Fitting a Minibinder to an Addiction Module Antidote Protein

A lone tryptophan sits in a helix near the start of our target, an addiction module antidote protein from Burkholderiales, or possibly one domain of it. We begin with a 71-residue minibinder that lies against it. All structures and binding effects here are computed, not measured, and may be mistaken.

Target: MKHTDWLNNKLKDDNFAAQYLTQAAQDLEPAVFIAALRHVVDARGGLAKVADVGNLSKASLYKAIPHSGQGNPTARTMFAALRASGLNLTFSAATQ

Starting binder: SLPAKQFLAIIRAYREELMQSGFSKEQIDELEQQVEDFDNESGTTDEEVERQFDKIFELIIKVIKRAAENQ

The binder's first helix runs across the target from V32 to F16, while its third helix meets target M1, H3 and W6. Each round mutates the reference, meaning the best binder so far.

Problem 1. In the first helix, R12 rests on target Q23, and A13 on target F16, Q19 and Y20. In the third, E50 touches target M1. What does R12E/A13V/E50V do?

Solution. Computed binding goes down, and the binder cannot be placed reliably. Branched valine may crowd position 13, but the two charge changes could equally be responsible.

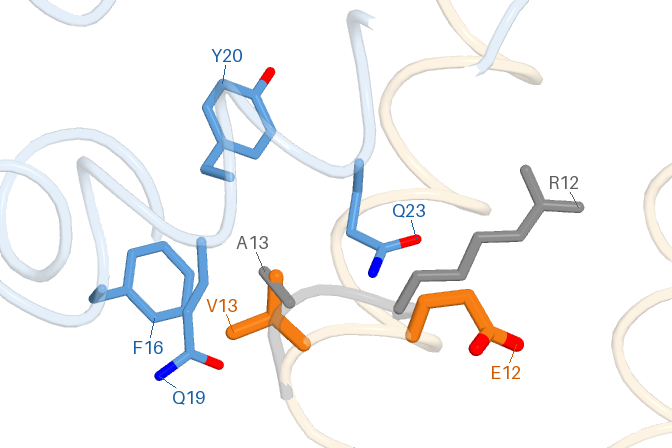
A13V and R12E beside target F16, Q19, Y20 and Q23, with old side chains gray, new ones orange and target residues blue. In every panel, a dashed line is a polar contact in that particular model; the text counts only contacts that most of the models share.

Problem 2. First-helix E17 forms a salt bridge with target K10, and third-helix F57 lies against target H3 and W6. How does E17L/F57W fare?

Solution. It is predicted to bind far worse, with no dependable structure. Leucine cannot keep the salt bridge, and tryptophan may be too bulky.

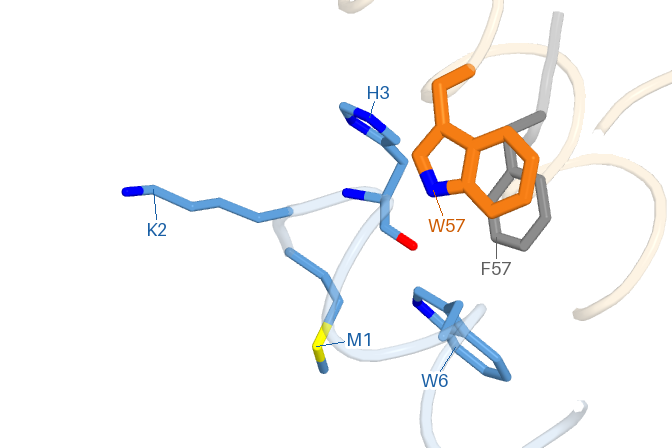
F57W beside target M1, K2, H3 and W6.

Problem 3. A9, in the first helix, sits among target Y20, Q23 and A24. What follows from A9L?

Solution. It is predicted to improve binding and joins the reference. Leucine meets the same residues, probably filling the space between them more fully. Neighbouring I10 trades contact with target Y20 for target W6.

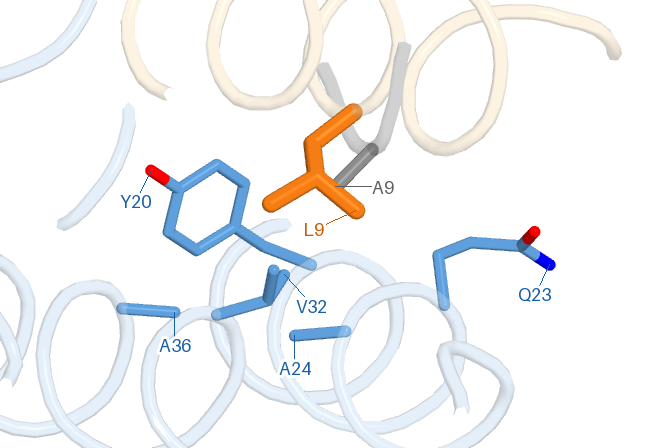
A9L among target Y20, Q23, A24, V32 and A36.

Problem 4. First-helix Y14 touches target W6, K10 and F16, while third-helix E58 hydrogen-bonds to the backbone of target M1. What about Y14V/E58I?

Solution. The pair is predicted to impair binding. V14 reaches only target W6, and I58 just grazes target M1. E17 loses its salt bridge, and A13 loses target Q19 and Y20. Valine may be too short, though the missing hydrogen bond could also matter.

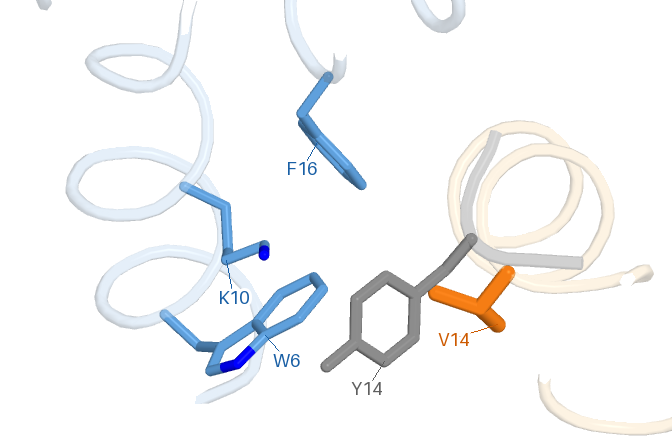
Y14V beside target W6, K10 and F16.

Problem 5. First-helix F7 leans on target H3, to which E50 hydrogen-bonds in the current reference. Where does F7L/E50D take us?

Solution. Computed binding drops sharply, leaving the complex uncertain. Losing a ring and shortening an acid may both weaken the hold on that histidine.

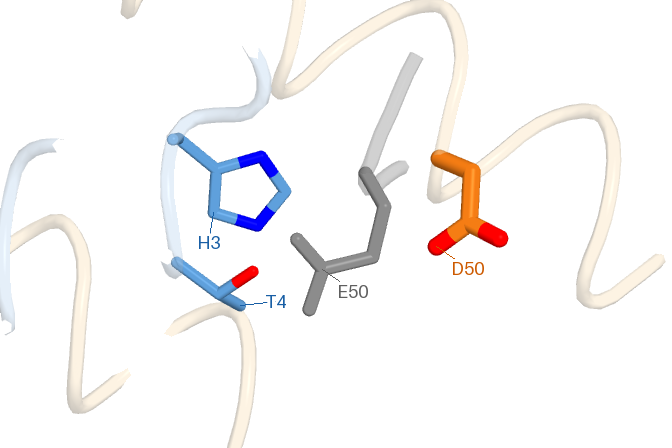
E50D near target H3 and T4.

Problem 6. I10 contacts target W6 and L7, E50 bonds to target H3, and third-helix I61 touches target W6. What do you expect from I10Y/E50L/I61Y?

Solution. This variant is predicted to bind much worse, and no trustworthy arrangement emerges. Two tyrosines may overcrowd the tryptophan, and leucine cannot supply the hydrogen bond.

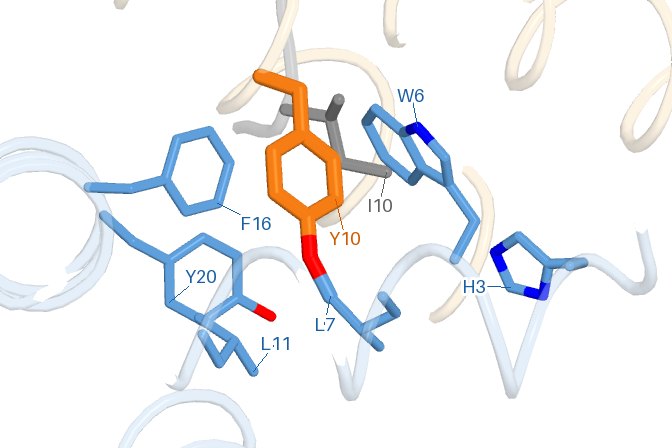
I10Y among target H3, W6, L7, F16 and Y20.

Problem 7. In the third helix, F53 brushes target H3, while F57 covers target H3 and W6. What happens with F53S/F57Q?

Solution. Computed binding falls steeply, and the binder's position is unclear. Exchanging two rings for polar groups plausibly strips away useful nonpolar surface.

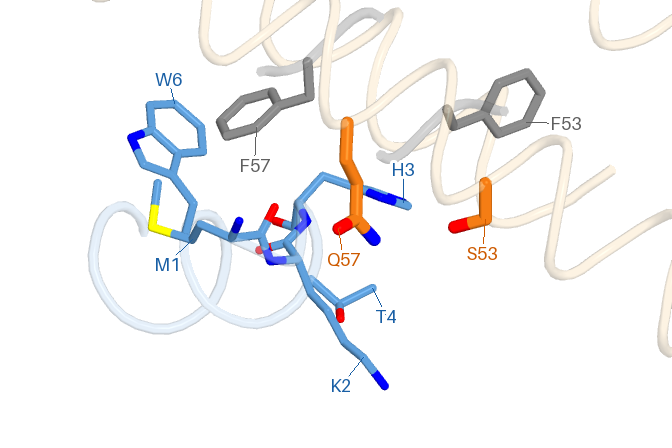
F57Q and F53S, overlaid on the reference pose, near target M1, H3 and W6.

Problem 8. L9 nestles against target Y20, Q23 and A24. How does L9F compare?

Solution. It is predicted to impair binding severely. There are no reliable contacts to inspect, but alanine, leucine and phenylalanine together suggest a space that rewards filling yet cannot take a rigid ring.

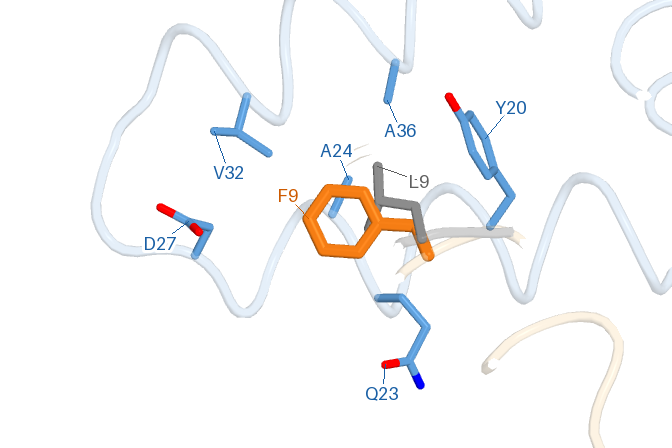
L9F among target Y20, Q23, A24 and V32.

Problem 9. E58 bonds to the backbone of target M1, and I61 rests on target W6. What does E58D/I61K bring?

Solution. Computed binding goes down. Both new side chains merely skim target M1. Aspartate is probably too short for the hydrogen bond, and lysine gives up the contact with the tryptophan; either loss could count.

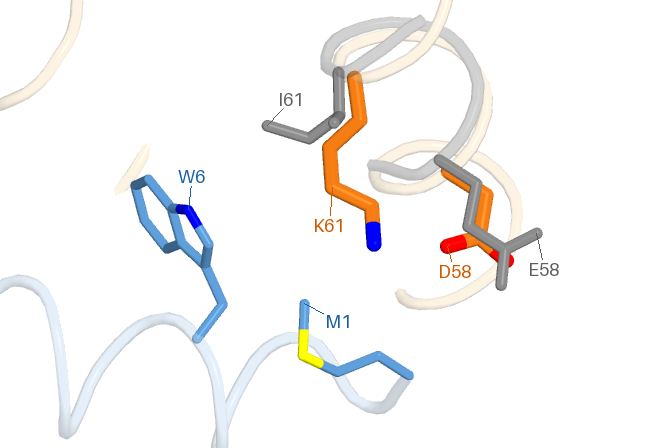
E58D and I61K near target M1 and W6.

Problem 10. F7 meets target H3, L9 meets target Y20, Q23 and A24, and R12 also touches target Q23. What becomes of F7H/L9M/R12T?

Solution. It is predicted to bind far worse, without settling into a credible complex. A more polar ring at 7, a floppier chain at 9 and a shorter reach at 12 are all possible causes.

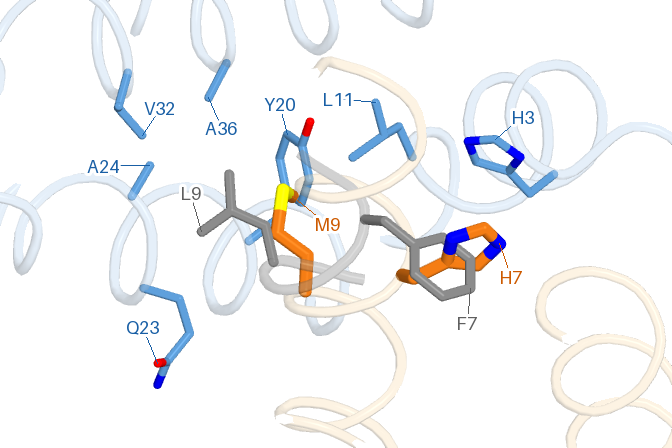
L9M and F7H, overlaid on the reference pose, near target H3, Y20, Q23 and A24.

Problem 11. Y14 lies against target W6, K10 and F16, and F57 against target H3 and W6. What do you expect from Y14L/F57L?

Solution. Computed binding goes up greatly, and both leucines enter the reference. L14 keeps target W6 and F16, L57 keeps target H3 and W6, and E50 and F53 now press against target H3. Smaller nonpolar side chains may let the helices seat more snugly, though we cannot divide the credit.

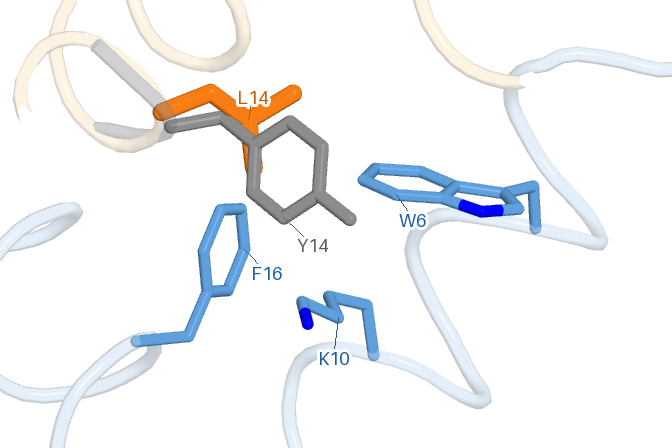
Y14L beside target W6, K10 and F16.

Problem 12. I10 touches target W6 and L7. What does I10L do?

Solution. The isomer is predicted to bind worse. It keeps both partners, while first-helix K5 loses its packing against target D27. Branching may subtly position the helix, but the contacts explain little.

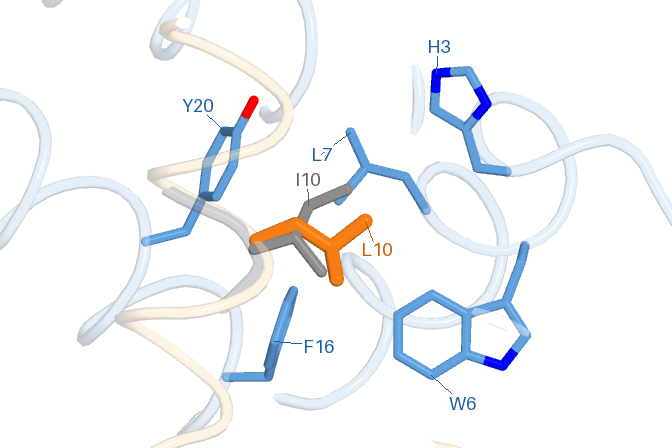
I10L among target H3, W6, L7, F16 and Y20.

Problem 13. K5 lies against target V32 and forms a salt bridge with target D27. A13 faces target F16, Q19 and Y20. How does K5H/A13Y fare?

Solution. The pair is predicted to impair binding badly, and the geometry becomes doubtful. Mostly neutral histidine probably forfeits the salt bridge, and tyrosine may not fit where alanine does.

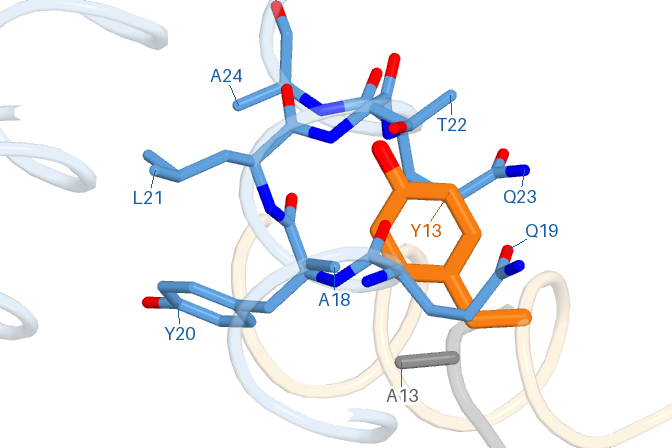
A13Y, overlaid on the reference pose, near target Q19, Y20 and Q23.

Problem 14. L14 sits against target W6 and F16. What follows from L14F?

Solution. Computed binding goes down. The ring keeps both contacts and adds target K10, but E17 loses its salt bridge to that lysine. Tyrosine at 14 allows the bridge, so rings need not break it; leucine may simply fit better.

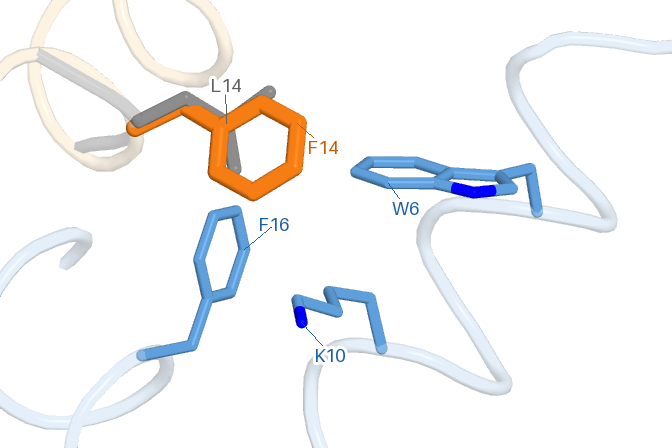
L14F beside target W6, K10 and F16.

Problem 15. E17 pairs with target K10, L57 touches target H3 and W6, and E58 bonds to the backbone of target M1. What about E17W/L57Q/E58F?

Solution. It is predicted to bind much worse, with no convincing placement. The likely costs are two lost polar interactions and a polar group in a nonpolar contact.

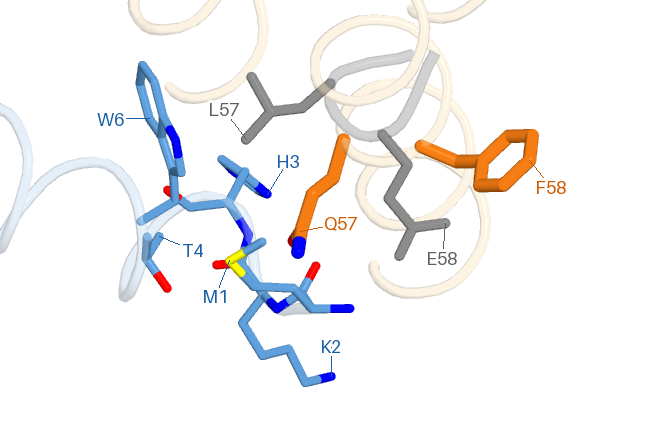
L57Q and E58F, overlaid on the reference pose, near target M1, H3 and W6.

Problem 16. D46, in the third helix, makes no lasting contact with the target. What happens with D46P?

Solution. Computed binding is essentially unchanged, so the reference stands. Proline also stays clear of the target, and is perhaps tolerated because it comes early in the helix.

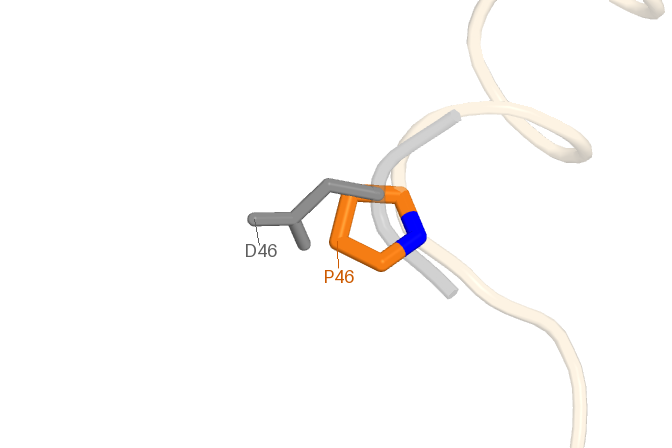
D46P, with no target residue close enough to draw.

Problem 17. In the first helix, Q6 hydrogen-bonds to target H39 and M19 has no regular target partner. I61 touches target W6. Where does Q6T/M19L/I61V take us?

Solution. It is predicted to bind better and becomes the reference. T6 rests against target H39, V61 keeps target W6, and L19 stays off the interface. L57 and E58 gain packing against target M1, while K5 loses its packing on target D27. The shorter side chains may permit a closer fit, but no mutation is tested alone.

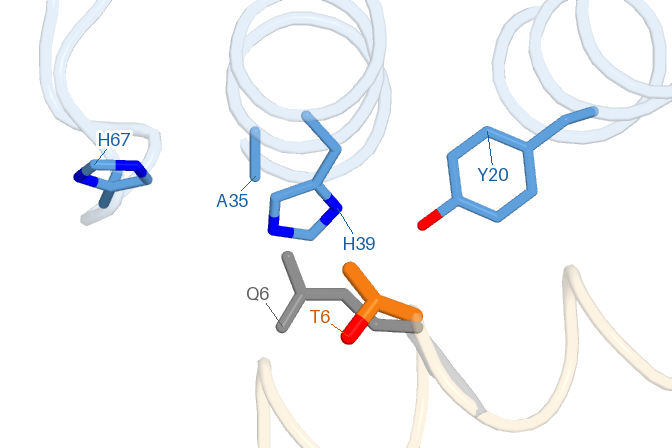
Q6T near target Y20, A35, H39 and H67.

Problem 18. Loop residues F23 and S24 and second-helix E36 have no consistent target contacts. What does F23Y/S24T/E36I do?

Solution. Predicted binding stays about level, and the reference is kept. None of the new residues engages the target. K5 switches its salt bridge from target D27 to target E29, with no evident cause.

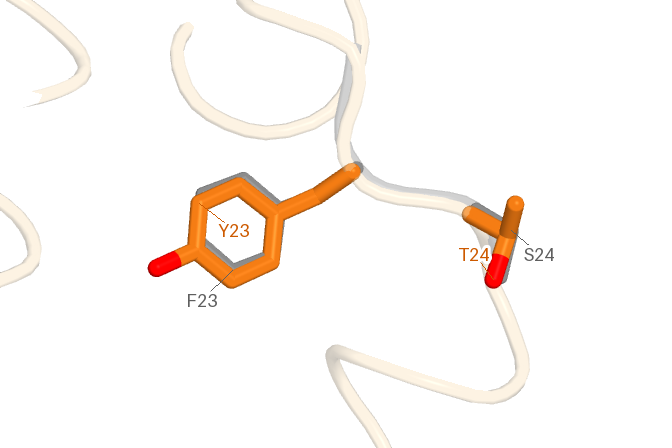
F23Y and S24T, with no target residue close enough to draw.

The best design comes from round 17. It carries Q6T/A9L/Y14L/M19L/F57L/I61V and is predicted to bind far better than the start, with a confidently modelled interface.

Final binder: SLPAKTFLLIIRALREELLQSGFSKEQIDELEQQVEDFDNESGTTDEEVERQFDKILELIVKVIKRAAENQ

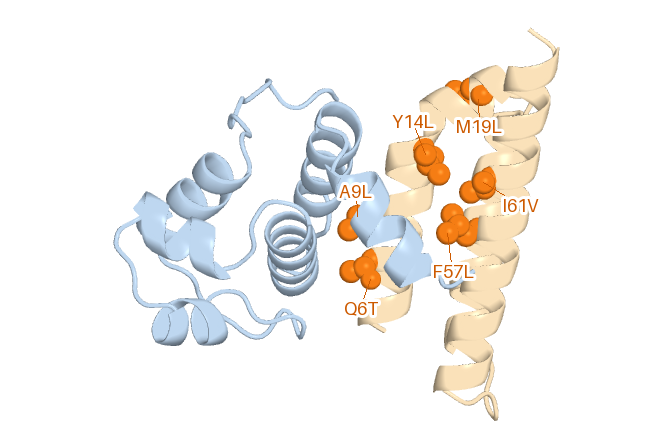
The final complex, with the target pale blue, the binder pale orange and side chains that differ from the start as orange spheres.

What, then, does this target want? The predictions favor medium-sized aliphatic side chains around target W6: isoleucine at binder position 10, leucine at 14 and 57, and valine or isoleucine at 61. They also favor leucine at 9, against target Y20, Q23, A24 and V32. Single mutations support the choices at 9, 10 and 14; the rest are inferred from combinations.

On that weaker evidence, the predictions favor a small A13, a positive K5 near target D27, and an E58 long enough to reach the backbone of target M1. Target H3 is held by binder F7, F53 and L57, with hydrogen bonds from E50 and the untested D54. The changes to avoid are phenylalanine at 9 or 14 and, less certainly, bulky rings at 10, 13, 57 or 61, polar side chains at 57 or 61, and the removal of salt-bridging charges.